# Reviewing a nanobody against the Salinispora tail terminator

A lone histidine stood among the largely aliphatic strand residues of this site on the Salinispora tail terminator, near a loop containing two consecutive prolines.

Target sequence: MNLTDVMRDIAARLATIDDSWSVYPYPPGTVSAPAAVVSYPDTYTYDATYGRGSDELTLTVALVAGRVHDDSTRDQLSTWLAGTGDTSVKAGLEADEGNYTAFDSIHVAGVEFDTTTIGSNTHMVALVEVRIAGQGGQ

Starting nanobody: EVQLVESGGGLVQAGESLRLSCAASGSISGAYLVGWYRQPPGKQREGVAAILIFNFEIYAESVKGRFAISKANAKNTVYLQMNSLRPEDTAVYYCKVKRVGAEYWGQGTQVTVSS

Predicted complex (target, then binder):
Amino acid sequence: MNLTDVMRDIAARLATIDDSWSVYPYPPGTVSAPAAVVSYPDTYTYDATYGRGSDELTLTVALVAGRVHDDSTRDQLSTWLAGTGDTSVKAGLEADEGNYTAFDSIHVAGVEFDTTTIGSNTHMVALVEVRIAGQGGQ
Amino acid sequence: EVQLVESGGGLVQAGESLRLSCAASGSISGAYLVGWYRQPPGKQREGVAAILIFNFEIYAESVKGRFAISKANAKNTVYLQMNSLRPEDTAVYYCKVKRVGAEYWGQGTQVTVSS
């Protein structure tokens, strides 16, 4: 799998799920909320299946939300993190399986999230674990 | 496990500056939050400033424009530059670092601003 193309394909799909995000195919130097950021992979496994040249990787899609006090932000967060729905990150990424050119399969395995309050503002960070499989030569 | 040690607190006059440092015993490059919190006398601990993932900086309105948070990953250190200090900035200041599944706090450093 070509890592650059994998990350771009994921970012392109994220951008079509919800146009209210700033979507970054790579970690930027600075981000403005709300943002979805495709992070560099934690692991890359060569020949992870019986098939030669089939590789796997795990990466994080980081969601950085704006202030969660706004009604629109709360509604968006609820729909983004749901397992189903038109603006669900999991449903949106997985439903397009078979249409990605850079990889063969995608699975959204889980999310870890937390809120942080500084002053009167509460922000959320969600770390979405994404597992990718595809051919090693592509 | 990460241990955090704050330094740089002290007694200063209103309008002066201080720089707080938070030294970490391990790498902070994998943290999704590094931040400064304070507990004023007789009050609850409150958030002052934080750096979220990808250098997304957040400040309490009361310190915005006066305080600046920064980090040096190579030194495993978080900083808080505090300018134009006011008596209401008097508090114990705590450093916090969060990773997936883990949260670490320092023991605090006292900042006292006299009028």

No binder here was made or tested; all structures and outcomes were computed. Numbering runs sequentially along each chain, without an antibody scheme.

CDR2 supplied most of the starting interface. Binder F54 lay between the proline loop and the strands, N55 hydrogen-bonded to the backbone of target G29, and F56 and I58 met the target's histidine, H123. In CDR3, K98 formed a salt bridge with target D114. Each trial changed the best design so far, called the template.

## Trial 1: N55->D + F56->Y + G101->E

This variant was a weaker predicted binder than the template. It could not be placed reliably, so the contacts did not reveal whether the two new acids or the added hydroxyl mattered.

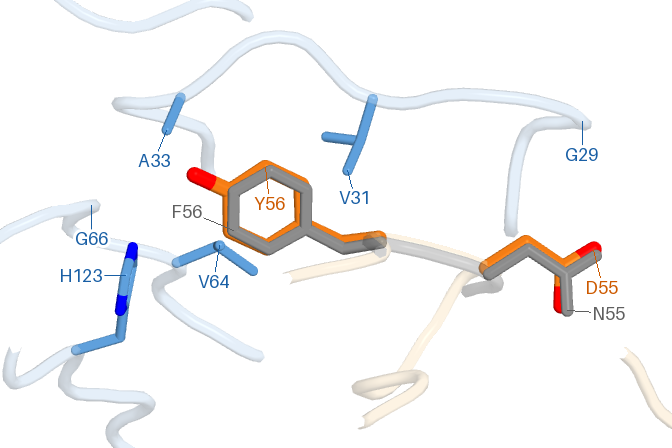
Binder F56->Y + N55->D near target G29, V64 and H123, with old side chains gray, new ones orange and target residues blue. Each close-up shows one of several predicted models, with close polar atoms joined by dashes; only those that persist from model to model count as bonds in the text.

## Trial 2: F54->L

Under F54->L, predicted affinity moved downward. The phenylalanine had touched target P27, P28, V31, V37 and A62. The variant had no dependable pose, but leucine was plausibly too small to span that surface.

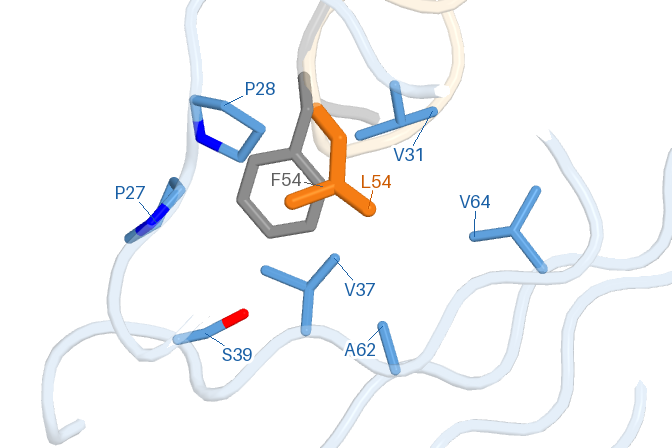
Binder F54->L among target P27, P28, V31, V37 and A62.

## Trial 3: F54->L + F56->Y

The variant's computed affinity decreased. Adding a hydroxyl to binder F56, which had rested against target A33, V64 and H123, did not rescue the leucine change. The binding geometry was again uncertain.

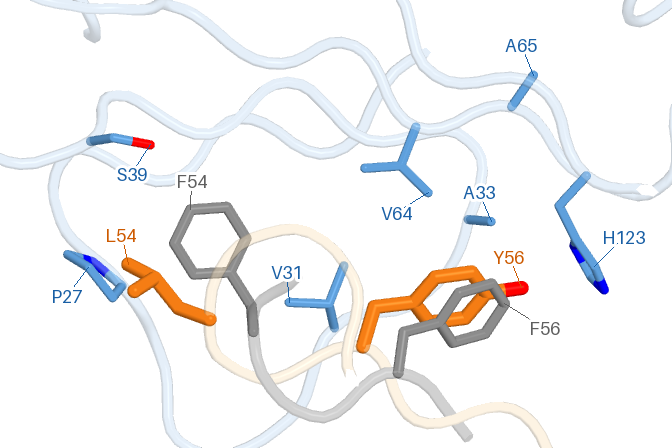
Binder F54->L + F56->Y beside target P27, V64 and H123.

## Trial 4: N55->S

This mutant was expected to bind more avidly, and it became the template. Serine replaced the hydrogen bond to target G29 with bonds to the backbone of P28 and V31, while touching G29 and T30. Its shorter side chain may have fitted the loop more closely. Nearby, binder I53 gained target A62 and V64, and binder F54 exchanged target P28, V31 and A62 for S39.

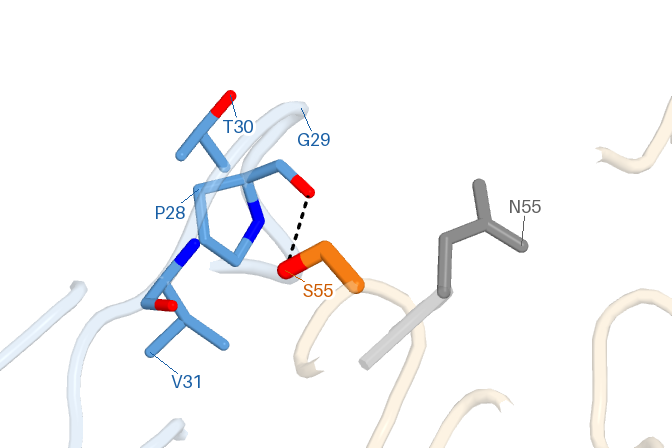
Binder N55->S at the target loop from P28 to V31.

## Trial 5: I53->Y + I58->L

Upon these changes, the complex was predicted to form less readily. Binder L58 kept isoleucine's contacts with target I118 and H123. Binder Y53, however, left target V37 and A62 for V125, and binder F56 lost target V64, suggesting that tyrosine fitted poorly in this nonpolar patch.

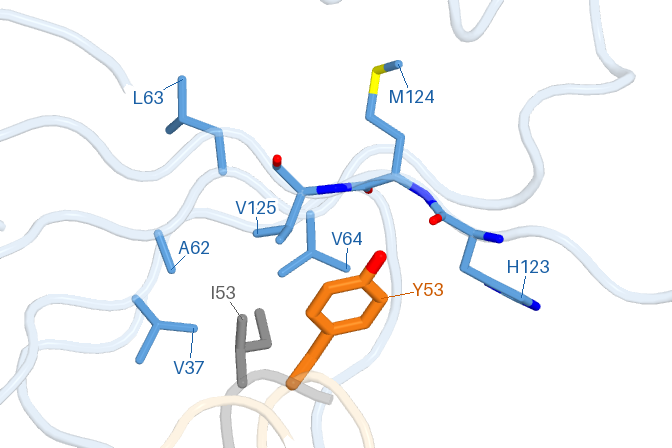
Binder I53->Y near target V37, A62, V64 and V125.

## Trial 6: F54->Y + F56->W

The short version was better predicted binding, and both changes were carried forward. Binder Y54 stayed against target P27 and S39 but left V37, while binder W56 retained target V31, V64 and H123 but left A33. The binder's framework G47 also gained a backbone hydrogen bond with target G119. A hydroxyl may have suited the polar serine, and a broad indole the valines and histidine, but neither change was tried alone.

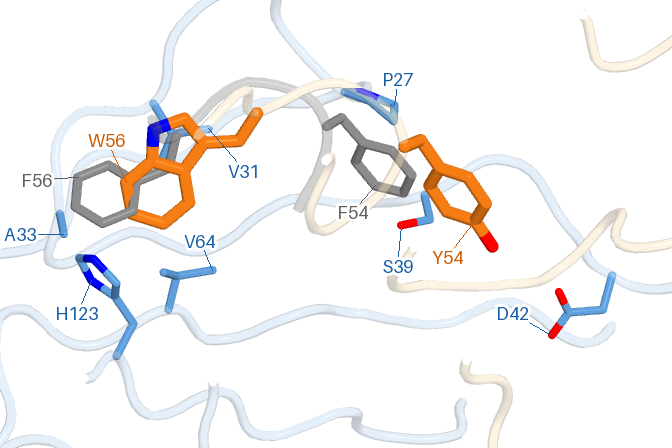
Binder F54->Y + F56->W with target P27, V31, S39, V64 and H123.

## Trial 7: Y32->E + Y59->F + R99->F

As a variant of the template, this was a far weaker predicted binder, with no reliable placement. Binder Y32 had hydrogen-bonded to target D114 and leaned on L127, whereas the other two residues only grazed the target. Putting glutamate beside that aspartate was a plausible cause, though not an isolated one.

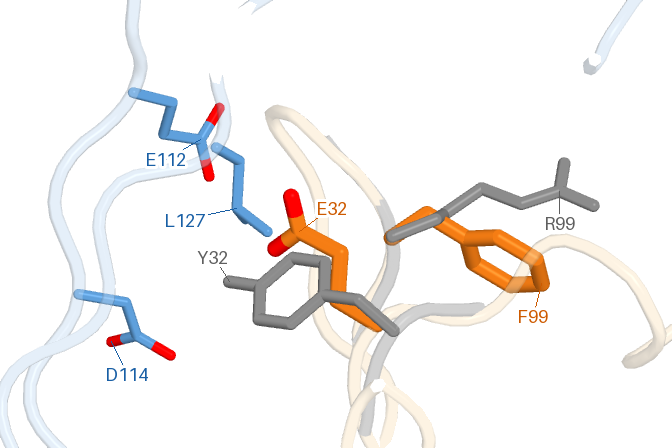
Binder Y32->E + R99->F, overlaid on the template's pose, near target E112, D114 and L127.

## Trial 8: G30->A + S55->R + I58->L

Under these changes, modelled affinity moved upward, and all three entered the template. Binder R55 hydrogen-bonded to the backbone of target P27 instead of P28 and lay against the P27 ring; arginine offers both donors and a long aliphatic stem. Binder W56 gained target T30, although binder L33 and A60 lost contacts. Binder A30 had no steady partner and L58 kept the old ones, making arginine the likeliest contributor without proving it.

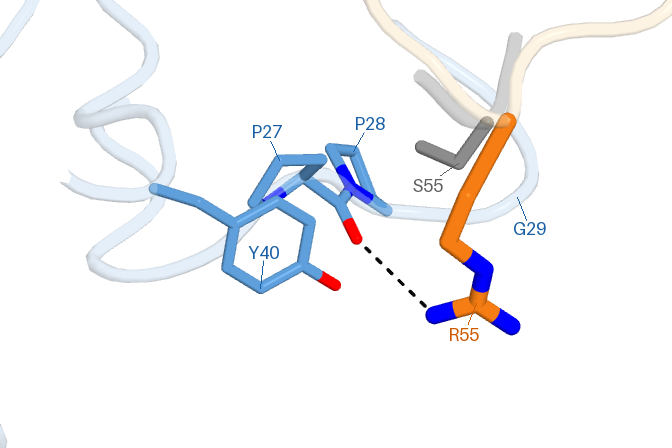
Binder S55->R beside target P27, P28, G29 and Y40.

## Trial 9: L52->V + I53->Y + Y54->G

The variant's predicted affinity decreased sharply. Glycine removed the ring that had covered target P27, S39 and Y40, and binder Y53 abandoned target V37 and A62. The pose shifted, breaking the framework bond to target G119. A new backbone bond to target V31 apparently could not compensate.

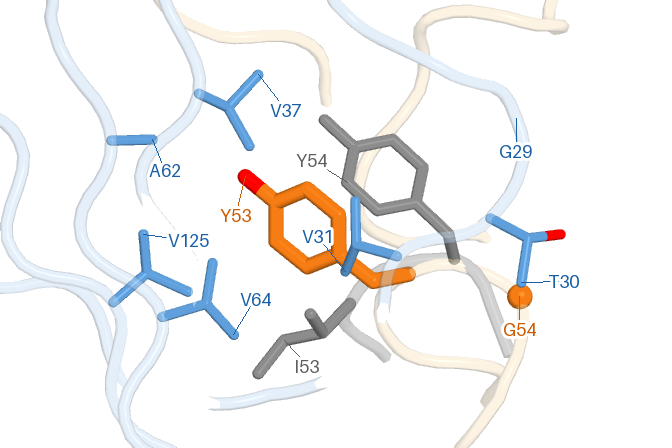
Binder I53->Y + Y54->G, with the template overlaid, near target V31, V37 and V64.

## Trial 10: S29->M + Y54->G + R55->D

This mutant was expected to bind far less avidly than the template. Binder position 29 made no steady contact either way, while G54 and D55 merely brushed the proline loop. Losing both the aromatic packing and the bond to target P27 probably explained the result.

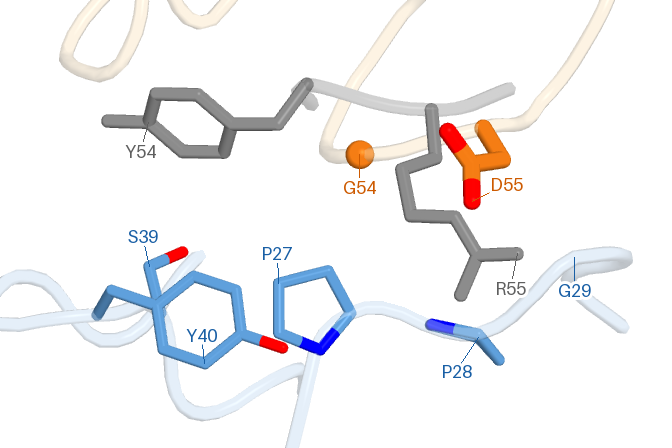
Binder Y54->G + R55->D near target P27, S39 and Y40.

## Trial 11: L33->M + W56->Y

Upon these changes, the modelled complex formed far less readily. Binder M33, like leucine, hardly reached target T116. Binder Y56 traded target T30 for A33 and hydrogen-bonded to H123, but the bonds to target P27 and G119 disappeared. The smaller ring may have gained a local bond at the expense of the wider fit.

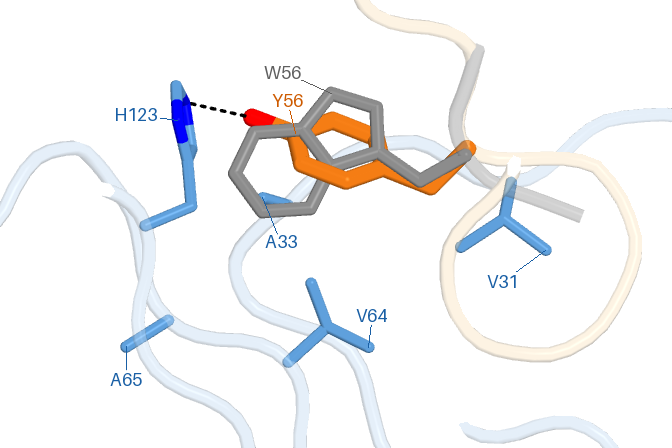
Binder W56->Y, with the template overlaid, beside target V31, A33, V64 and H123.

## Trial 12: I53->Y

In short, the prediction was much worse binding. No trustworthy pose emerged, but this single change supported the inference that target V37 and A62 accommodated a branched aliphatic side chain better than a bulky phenol.

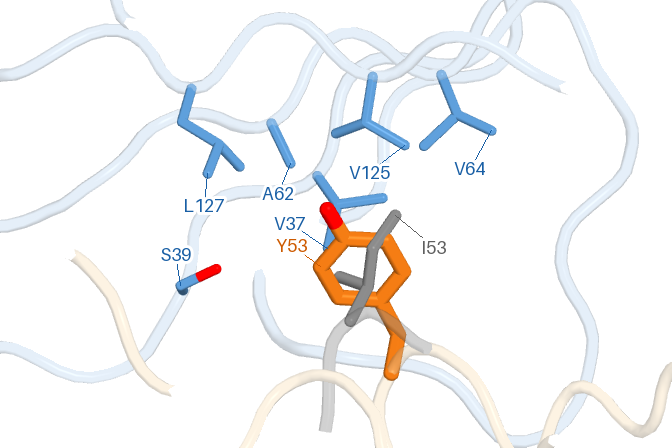
Binder I53->Y among target V37, A62, V64 and V125.

## Trial 13: R55->D

This variant was a much weaker computed binder. Aspartate lost the packing and hydrogen bond at target P27, as expected of a short side chain unable to donate to a carbonyl. Binder I53 and W56 also lost contacts, and a new bond from binder Y54 to target S39 did not make up the difference.

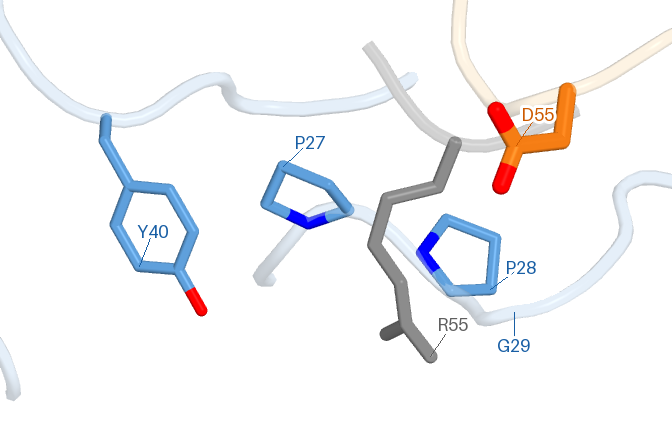
Binder R55->D beside target P27, P28 and G29.

## Trial 14: Y54->G + R55->D + W56->Y

Under these changes, predicted affinity moved steeply downward. Binder G54 only skimmed target P27, binder D55 rested on target G29, and binder Y56 kept only target H123. The bond to target G119 also went, so the damage was probably shared.

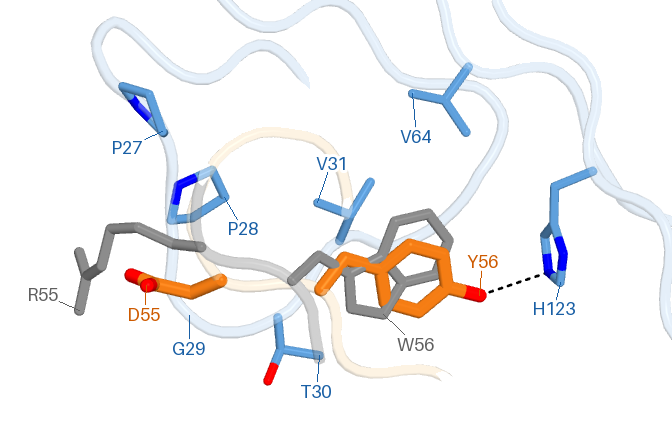
Binder R55->D + W56->Y near target P27, G29, V64 and H123.

## Trial 15: I53->Y + R55->D + W56->Y

The variant's modelled affinity decreased greatly. In a shifted pose, binder Y53 bonded to the backbone of target V31 and binder Y56 moved to target R67. The bonds to target P27 and G119 were lost, suggesting that CDR2 no longer sat properly.

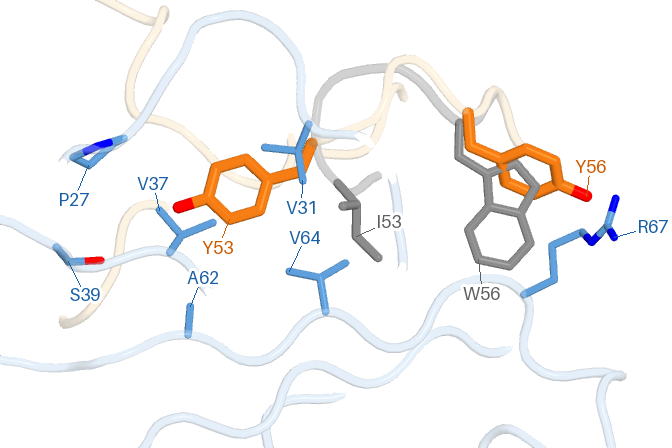
Binder I53->Y + W56->Y, with the template overlaid, near target V31, V64 and R67.

## Trial 16: R55->I

This mutant was expected to bind much less avidly. Isoleucine touched target P28, G29 and V31 but made no hydrogen bond, and binder W56 lost target T30. Together with R55->D, this suggested that the loop needed a donor, which nonpolar contact could not replace.

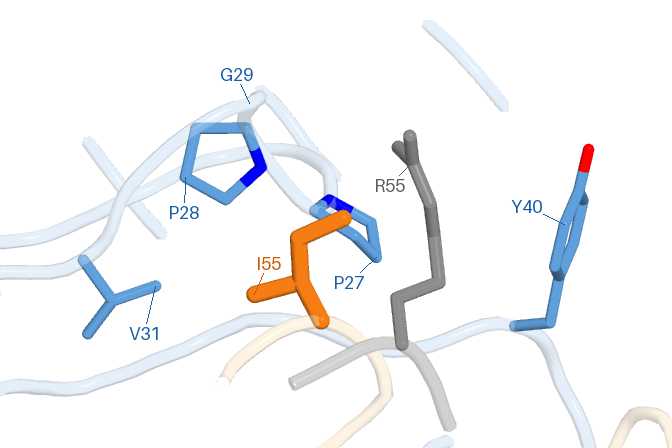
Binder R55->I beside target P27, P28, G29 and V31.

## Trial 17: S29->M + L52->V + V100->P

Upon these changes, the complex was predicted to form far less readily. Binder V100 had packed against target E112 and L127, whereas proline scarcely reached E112 and may have distorted CDR3. Binder positions 29 and 52 made little or no contact, but L58 lost target H123, so an indirect effect of L52->V remained possible.

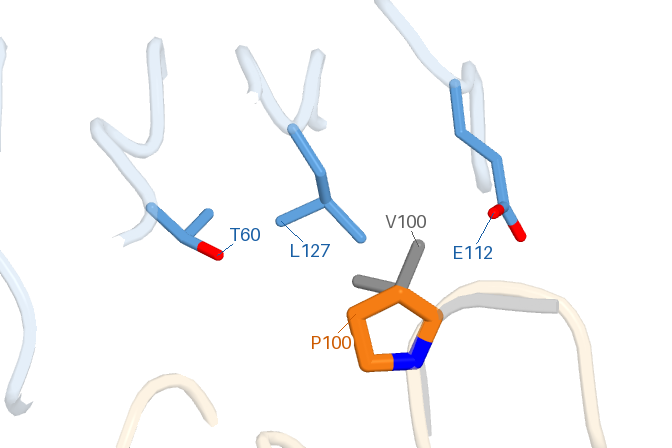
Binder V100->P near target T60, E112 and L127.

## G30->A + F54->Y + N55->R + F56->W + I58->L

The best design came from trial 8. It was predicted to bind far better than the start, with moderate confidence in its interface.

Final sequence: EVQLVESGGGLVQAGESLRLSCAASGSISAAYLVGWYRQPPGKQREGVAAILIYRWELYAESVKGRFAISKANAKNTVYLQMNSLRPEDTAVYYCKVKRVGAEYWGQGTQVTVSS

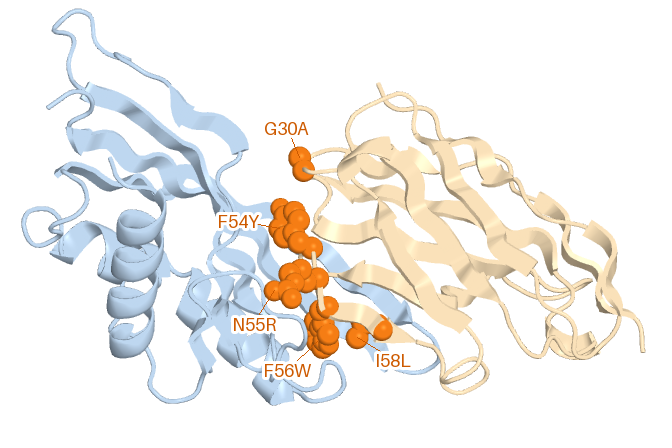
The final complex, with the target pale blue, the binder pale orange and side chains that differ from the start as orange spheres.

## What the target wants

The predictions favored an interface carried by CDR2. Binder position 53 suited isoleucine against target V37 and A62. Position 54 suited an aromatic ring over target P27, S39 and Y40, and position 56 a broad ring against target V31, V64 and H123, with tyrosine and tryptophan the best pair tried. Binder position 55 called for a hydrogen-bond donor to the proline loop's backbone, arginine in the best design. Isoleucine or leucine at 58 covered target I118 and H123.

The favored design also kept binder Y32 and K98 on target D114, binder V100 on target E112 and L127, and the backbone bond from binder G47 to target G119.

Single changes argued against tyrosine at binder position 53, leucine at 54, and aspartate or isoleucine at 55. Glycine at 54, tyrosine at 56, glutamate at 32 and proline at 100 also looked unfavorable, though each was seen only alongside other changes.